The target is a rhodanese domain-containing protein from Hyphomicrobiales, and the sequence used here may be a single domain of it. The binder is a 68-residue helical minibinder. Every structure and every statement about binding below comes from computational prediction, with nothing measured.

Target sequence: MDQMTPRAPSSPTGELGENGIVDAATAREEALAGRLLLVDIRTPMEWQRTGVGDAAEAISLQDPSFLQKVLDLVGEDKSKAIAVICATGNRSSWLAGEMRRLGFHNIYDVNEGMMGSFSGPGWLGRGLPTERPA

Starting binder sequence: SREEIEHYLRMAERYLRSLEENGNDPAYQLVAQLYELVKRLSDDPADIEKARSYYDAAKEIYERRQSQ

The site spans two target helices and nearby loops. Hydrophobic side chains, including Leu61, Pro64, Leu67, Trp94 and Leu102, lie among polar ones such as Gln68, Lys78, Glu98 and Arg101. The binder's first helix meets Lys78 and the stretch from Glu98 to Leu102, while its second runs from Trp94 across to Leu67 and Leu71.

Each variant carries several replacements in the binder and is compared with its parent, the best design up to that point. The first parent is the starting design.

## Variant 1

Arginine 14 goes to aspartate, alanine 27 to phenylalanine and leucine 37 to tyrosine. The arginine sits near the like charge of target Arg101, the alanine grazes Trp94, and the leucine rests against Leu67, Gln68 and Leu71.

The variant is predicted to bind far worse. It has no reliable placement on the target, so its contacts cannot be read. The aromatic rings may be too bulky, outweighing any relief of charge repulsion.

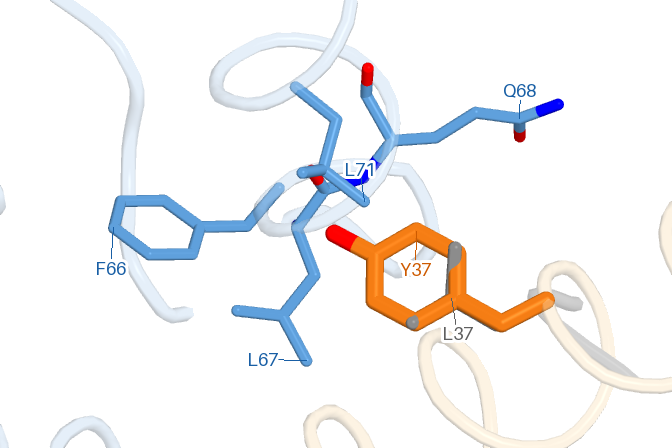
Leucine 37 to tyrosine, laid onto the parent's pose near target Phe66, Leu67, Gln68 and Leu71, with the old side chain gray, the new one orange and target residues blue. The close-ups each come from a single predicted structure, whose polar contacts are dashed; the description keeps to bonds found in a majority of the models.

## Variant 2

The replacements are asparagine 24 to leucine, in a loop that brushes target Trp94, and glutamate 36 to asparagine, where the second helix lies against Pro64.

The modelled interface deteriorates sharply. Binder Leu24 finds no lasting partner, although Asn36 hydrogen bonds to the backbone of target Pro64 and binder Gln33 gains backbone bonds too. These contacts do not explain the loss; the loop may need its asparagine to keep its shape.

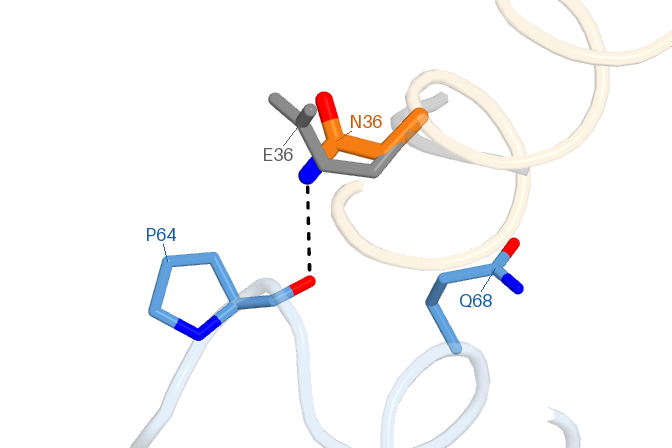
Glutamate 36 to asparagine, beside target Pro64 and Gln68.

## Variant 3

Glutamate 4 changes to serine and tyrosine 15 to phenylalanine. In the parent, the glutamate forms a salt bridge with target Lys78, and the tyrosine hydrogen bonds to Glu98.

Predicted binding is much worse. The serine leaves the target, the phenylalanine touches Trp94 and Glu98 without a hydrogen bond, and the binder shifts. Its Arg14 now pairs with target Glu98, but its Tyr8 loses Lys78. Removing polar anchors probably lets the first helix slip.

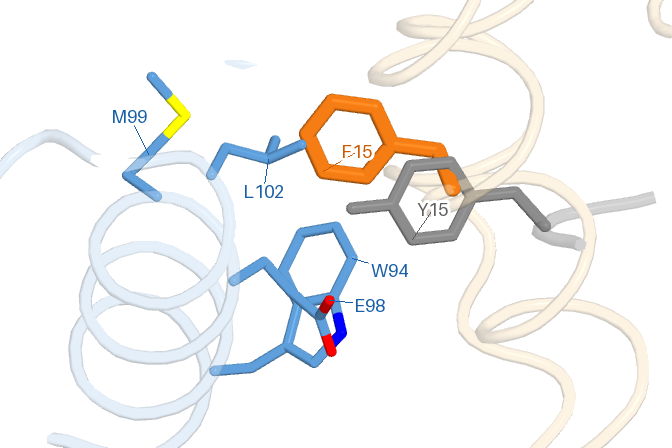
Tyrosine 15 to phenylalanine, near target Trp94, Glu98 and Leu102.

## Variant 4

This variant takes proline 26 to leucine and glutamate 36 to valine. The proline touches target Trp94, and the glutamate touches Pro64.

The modelled interface improves, and both replacements pass into the new parent. Binder Leu26 reaches target Arg91 as well as Trp94, Val36 stays against Pro64, and Gln33 gains a hydrogen bond to the backbone of Leu67. Longer reach at 26 and a nonpolar neighbor for the proline ring could both contribute.

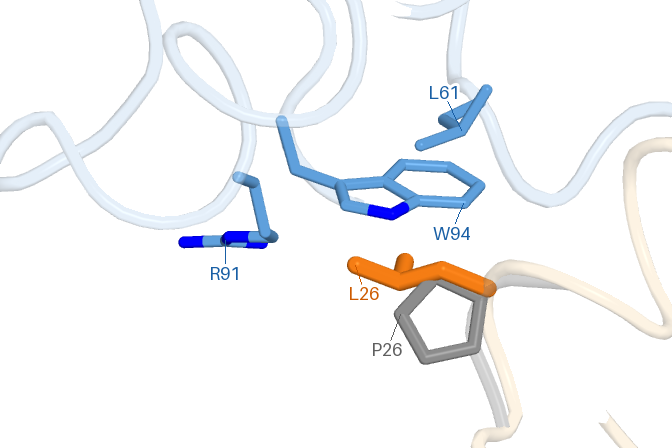
Proline 26 to leucine, with target Leu61, Arg91 and Trp94.

## Variant 5

Histidine 7 becomes aspartate and leucine 26 becomes valine. The histidine hydrogen bonds to the backbone of target Arg101 and touches Leu102, while the leucine spans Arg91 and Trp94.

This pair is predicted to bind far worse. The aspartate holds no contact, and the valine keeps only Trp94. Valine is probably too short to reach Arg91, and aspartate cannot donate a hydrogen bond to a backbone carbonyl as histidine can.

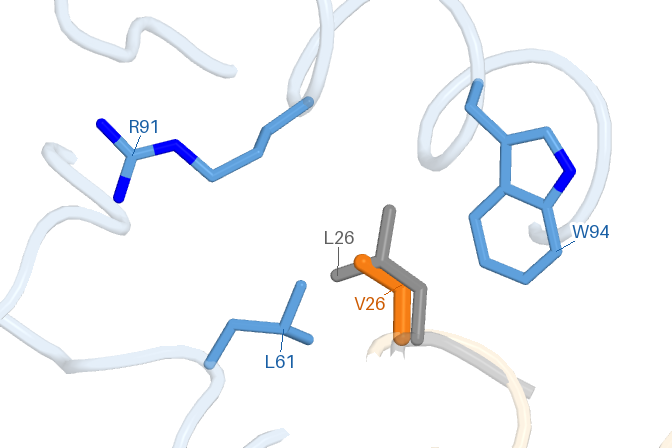
Leucine 26 to valine, with target Leu61, Arg91 and Trp94.

## Variant 6

Tyrosine 15 goes to phenylalanine and leucine 30 to isoleucine. Both original side chains touch target Glu98, the tyrosine with a hydrogen bond, and the leucine also meets Trp94.

The modelled interface deteriorates. The phenylalanine lies against Trp94 and Glu98 with no hydroxyl to offer, and the isoleucine keeps only Trp94. Neighboring binder residues gain some contact with Trp94, which apparently does not make up for the looser hold on Glu98.

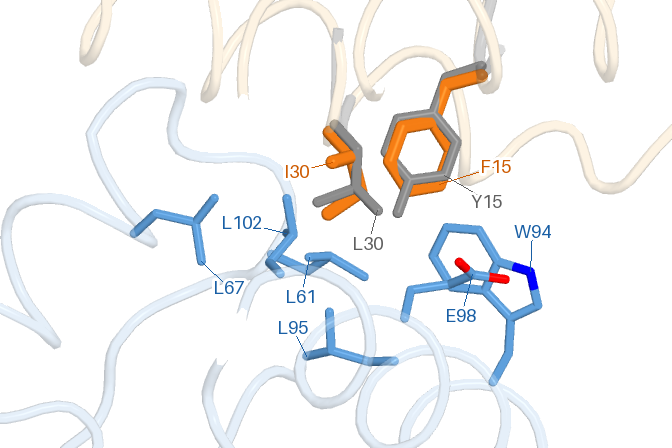
Leucine 30 to isoleucine and tyrosine 15 to phenylalanine, around target Trp94, Leu95 and Glu98.

## Variant 7

Here glutamate 4, the partner of target Lys78, changes to tryptophan. Leucine 37, set against target Leu67, Gln68 and Leu71, changes to methionine.

The variant is predicted to bind worse. The methionine keeps the same neighbors, while the tryptophan turns to target Leu102 and Gly103. The lost salt bridge is a likely cost, though methionine's flexibility may also matter.

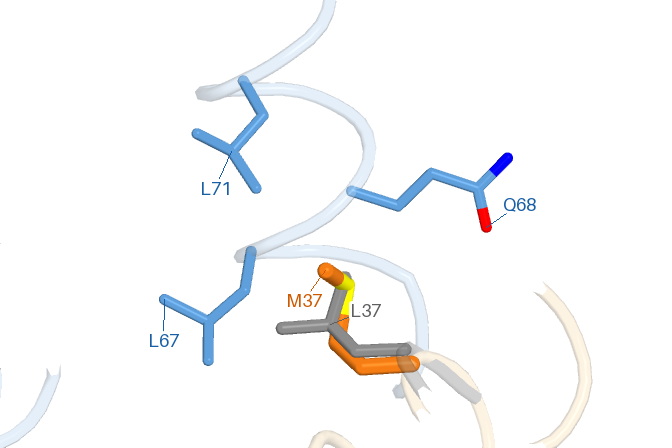
Leucine 37 to methionine, against target Leu67, Gln68 and Leu71.

## Variant 8

The replacements are leucine 30 to phenylalanine and leucine 37 to glutamine. The first leucine contacts target Trp94 and Glu98; the second covers Leu67, Gln68 and Leu71.

The modelled interface deteriorates greatly. Yet the phenylalanine adds target Leu61, Leu95 and Leu102, and the glutamine hydrogen bonds to Gln68, though it loses Leu71. More contact need not mean better fit: the ring may crowd the site, and an amide is a poor cover for leucines.

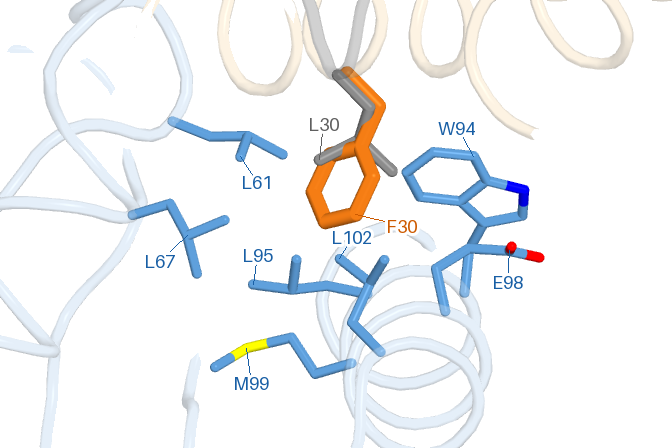
Leucine 30 to phenylalanine, among target Leu61, Trp94, Leu95, Glu98 and Leu102.

## Variant 9

Histidine 7 changes to aspartate and tyrosine 8 to tryptophan. The histidine bonds to the backbone of target Arg101, the tyrosine bonds to Lys78, and both touch Leu102.

Predicted binding falls steeply. The aspartate again makes no stable contact, and the tryptophan only skims Lys78 and Leu102. Losing these hydrogen bonds probably loosens this end of the first helix.

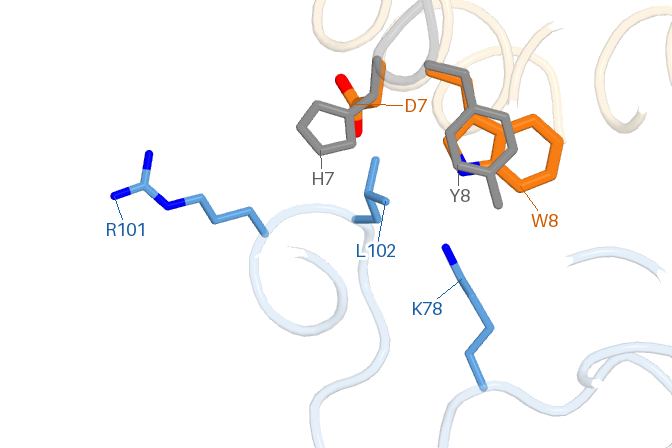
Tyrosine 8 to tryptophan and histidine 7 to aspartate, near target Lys78, Arg101 and Leu102.

## Variant 10

Glutamate 4 goes to glutamine, tyrosine 8 to phenylalanine and leucine 30 to valine. The glutamate and tyrosine both hold target Lys78, and the leucine lies against Trp94 and Glu98.

These conservative replacements are predicted to bind worse. The glutamine only brushes Lys78, the phenylalanine keeps just Leu102, and the valine gives up Glu98. Each removes something small (a charge, a hydroxyl, some reach), and their effects cannot be separated.

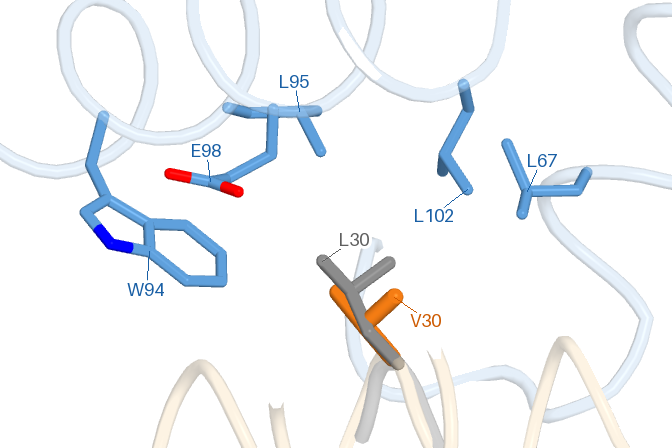
Leucine 30 to valine, with target Trp94, Leu95 and Glu98.

## Variant 11

Methionine 11, which rests on target Arg101 and Leu102, becomes leucine. Arginine 40, which touches target Gln68 and in this parent pairs with Asp72, becomes lysine.

The modelled interface deteriorates by a wide margin. The lysine preserves both interactions, whereas the leucine no longer reaches Arg101. That points tentatively to position 11, though the contact change is small for so large a loss.

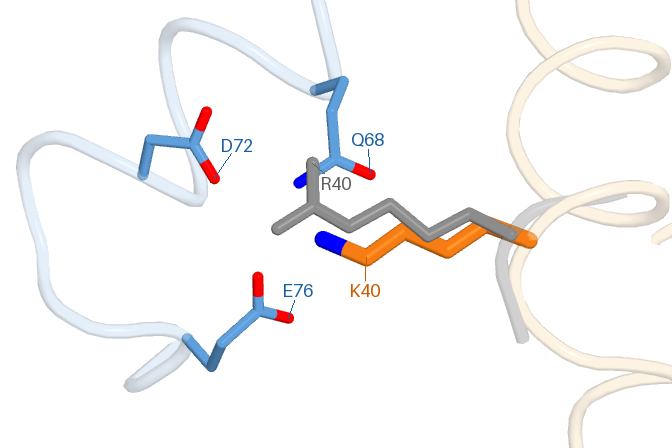
Arginine 40 to lysine, near target Gln68, Asp72 and Glu76.

## Variant 12

This variant takes methionine 11 to phenylalanine and glutamine 29 to glycine. The methionine contacts target Arg101 and Leu102, and the glutamine lies along Leu61 and Gln62.

It is predicted to bind much worse. The phenylalanine keeps the methionine's partners, but the glycine touches nothing, and binder Leu26 loses target Arg91. Glycine probably both uncovers the target loop and weakens the binder's helix.

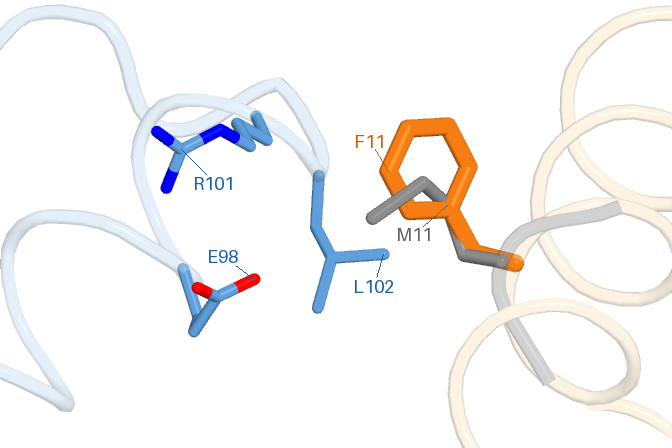
Methionine 11 to phenylalanine, beside target Glu98, Arg101 and Leu102.

## Variant 13

Alanine 27 and alanine 32 each change to leucine. They make only glancing contact with target Trp94 and Pro64, respectively.

The modelled interface is about as good as before, and the parent is kept. Each leucine settles against its neighbor, but binder Leu26 loses target Arg91, Gln29 loses Leu61, and Gln33 loses its bond to the Leu67 backbone. Gains and losses seem to cancel.

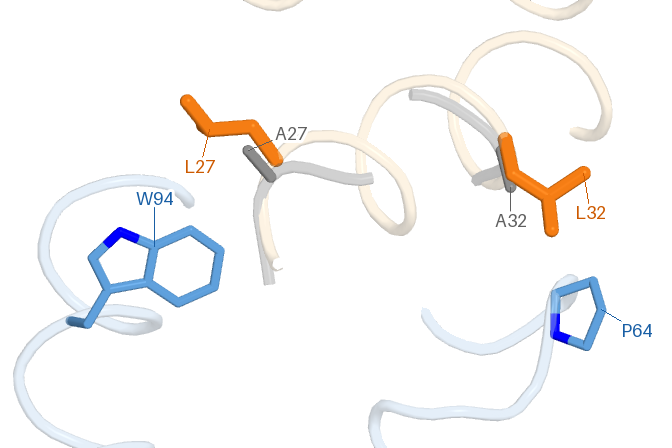
Alanine 27 to leucine and alanine 32 to leucine, with target Trp94 and Pro64.

## Variant 14

Glutamine 29 goes to phenylalanine and leucine 41 to tyrosine. The glutamine touches target Leu61 and Gln62, while the leucine has no regular partner on the target.

The variant is predicted to bind better and becomes the parent. Binder Phe29 covers the same loop residues, and Tyr41 reaches target Glu76 and hydrogen bonds to it. A ring plausibly suits Leu61 better than an amide does, and the tyrosine extends the interface, so either may be responsible.

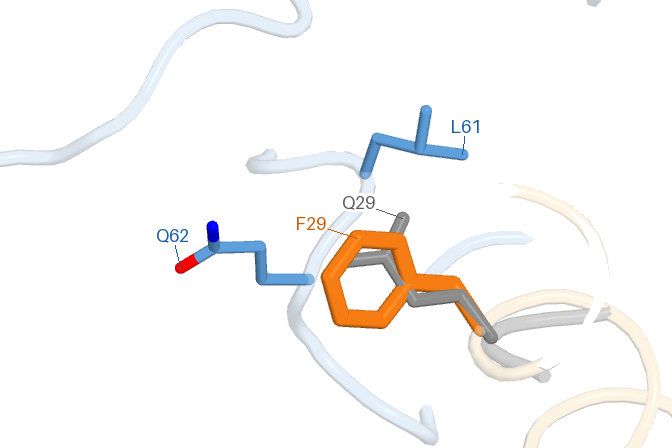
Glutamine 29 to phenylalanine, against target Leu61 and Gln62.

## Variant 15

The replacements are glutamate 4 to glutamine, alanine 27 to lysine and glutamine 33 to glutamate. Glutamate 4 pairs with target Lys78, and the alanine grazes Trp94. Glutamine 33 bonds to the backbone of Leu61 amid Pro64, Phe66 and Leu67.

Predicted binding is far worse, and no trustworthy pose emerges. Burying a negative charge among hydrophobic side chains and backbone carbonyls at 33 is a plausible cause, alongside removal of the salt bridge.

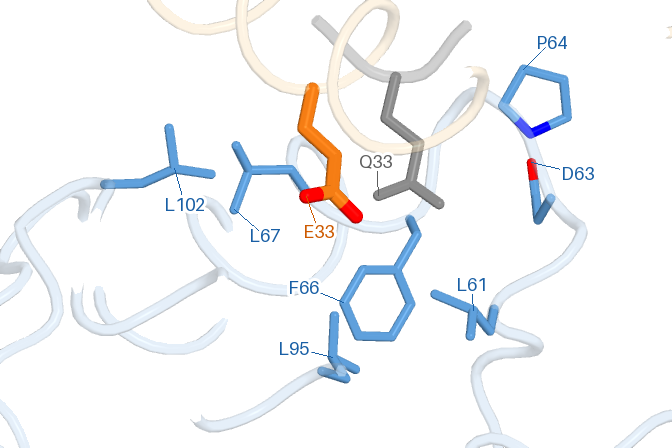
Glutamine 33 to glutamate, near target Leu61, Pro64, Phe66 and Leu67.

## Variant 16

Histidine 7 becomes asparagine and methionine 11 becomes isoleucine. The histidine bonds to the backbone of target Arg101, and the methionine lies against Arg101 and Leu102.

The modelled interface deteriorates. Both new residues keep those interactions, and binder Tyr8 regains contact with target Leu102, so the contacts offer no explanation. Asparagine and isoleucine may simply be less comfortable in the helix.

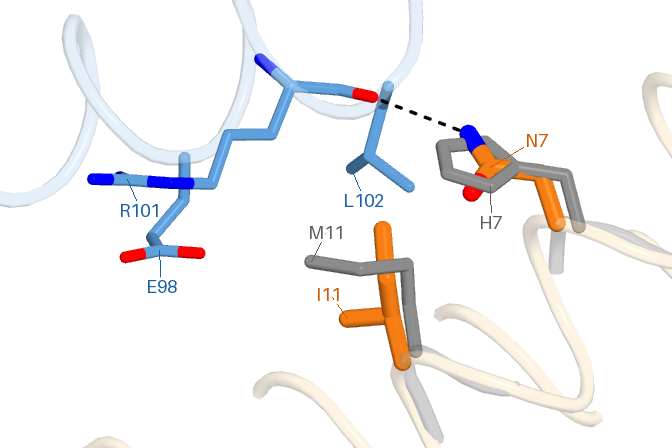
Methionine 11 to isoleucine and histidine 7 to asparagine, beside target Glu98, Arg101 and Leu102.

## Variant 17

Leucine 30 changes to phenylalanine, leucine 34 to tyrosine and leucine 37 to isoleucine. In order, these leucines meet target Trp94 and Glu98, then Leu102, then Leu67, Gln68 and Leu71.

The variant is predicted to bind far worse, with its position on the target left uncertain. Aromatic rings on successive helical turns may overfill the center of the interface.

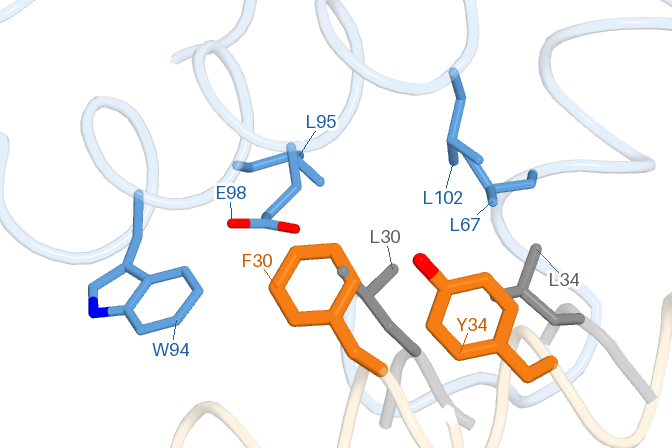
Leucine 30 to phenylalanine and leucine 34 to tyrosine, near target Leu67, Trp94, Leu95 and Leu102.

## Variant 18

Glutamine 33 goes to serine, valine 36 to threonine and isoleucine 61 to glutamate. The glutamine bonds to the backbone of target Leu61 and touches Pro64, Phe66 and Leu67. The valine meets Pro64 and Gln68, and the isoleucine, on the binder's third helix, has no target partner.

The modelled interface improves, making this the parent. Binder Ser33 hydrogen bonds to the backbone of target Phe66 and Leu67, Thr36 bonds to that of Pro64, and Glu61 stays off the target. Binder Leu30 adds target Leu67 and Leu95, and Ala32 settles against Pro64. The smaller residue at 33 may let the helix sit closer, though no replacement is tested alone.

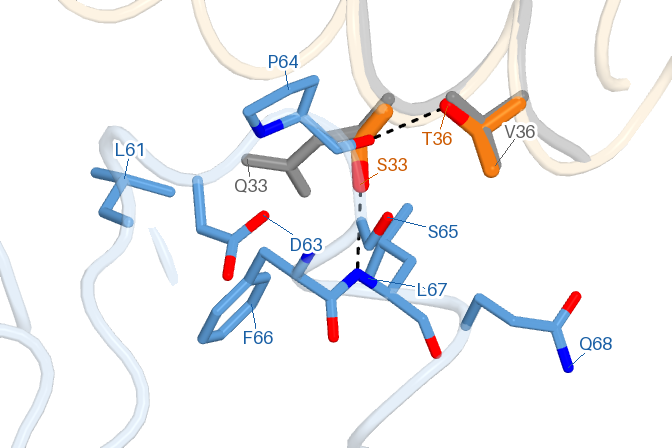
Glutamine 33 to serine and valine 36 to threonine, with target Pro64, Phe66 and Leu67.

## Variant 19

Glutamate 4 changes to lysine and serine 33 to leucine. The glutamate pairs with target Lys78, and the serine bonds to the backbone of Phe66 and Leu67.

Predicted binding is much worse, and the binder finds no dependable pose. The lysine would face a like charge, while the leucine adds bulk and cannot make the serine's hydrogen bonds.

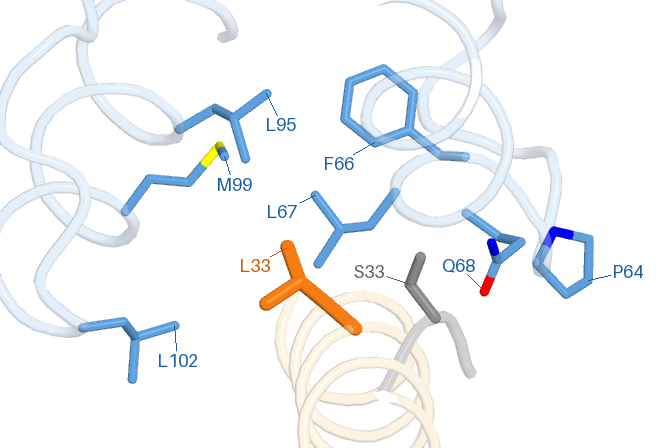
Serine 33 to leucine, near target Pro64, Phe66 and Leu67.

## The final design

The best design is variant 18, which also carries the replacements of variants 4 and 14. It differs from the start at Leu26, Phe29, Ser33, Thr36, Tyr41 and Glu61. It is predicted to bind far better than the starting design, and its modelled interface is a confident one.

Final binder sequence: SREEIEHYLRMAERYLRSLEENGNDLAYFLVASLYTLVKRYSDDPADIEKARSYYDAAKEEYERRQSQ

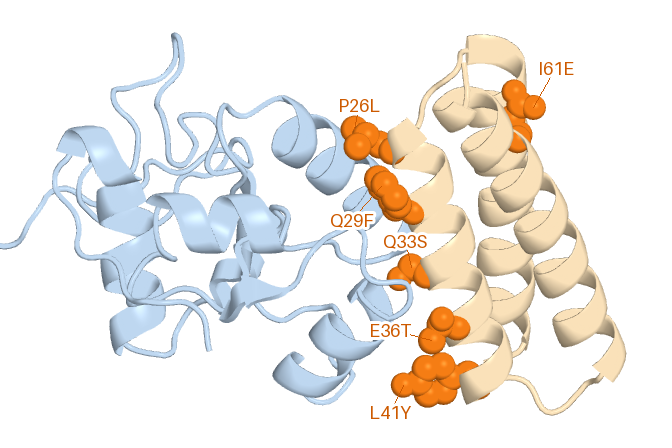
The whole final complex, with the target pale blue, the binder pale orange and side chains that differ from the start as orange spheres.

## What the target wants

The predictions favor a hydrophobic strip on the binder's second helix, with leucines at 30, 34 and 37 covering target Leu67, Leu71, Trp94, Leu95 and Leu102. Binder Leu26 extends the strip toward target Arg91, and Phe29 covers Leu61. Small hydroxyl side chains at 33 and 36 suit the target backbone from Pro64 to Leu67, and Tyr41 reaches Gln68 and Glu76.

On the first helix, they favor the original residues: Glu4 and Tyr8 for target Lys78, His7 for the Arg101 backbone, Met11 against Arg101 and Leu102, and Tyr15 for Glu98.

Predicted binding is worse in variants that remove these polar anchors, replace the central leucines with aromatic, polar or beta-branched residues, put glycine at 29, or put glutamate or leucine at 33. Extra bulk at 27 and 32 brings no net gain. Because replacements always come in groups, each of these preferences is an inference.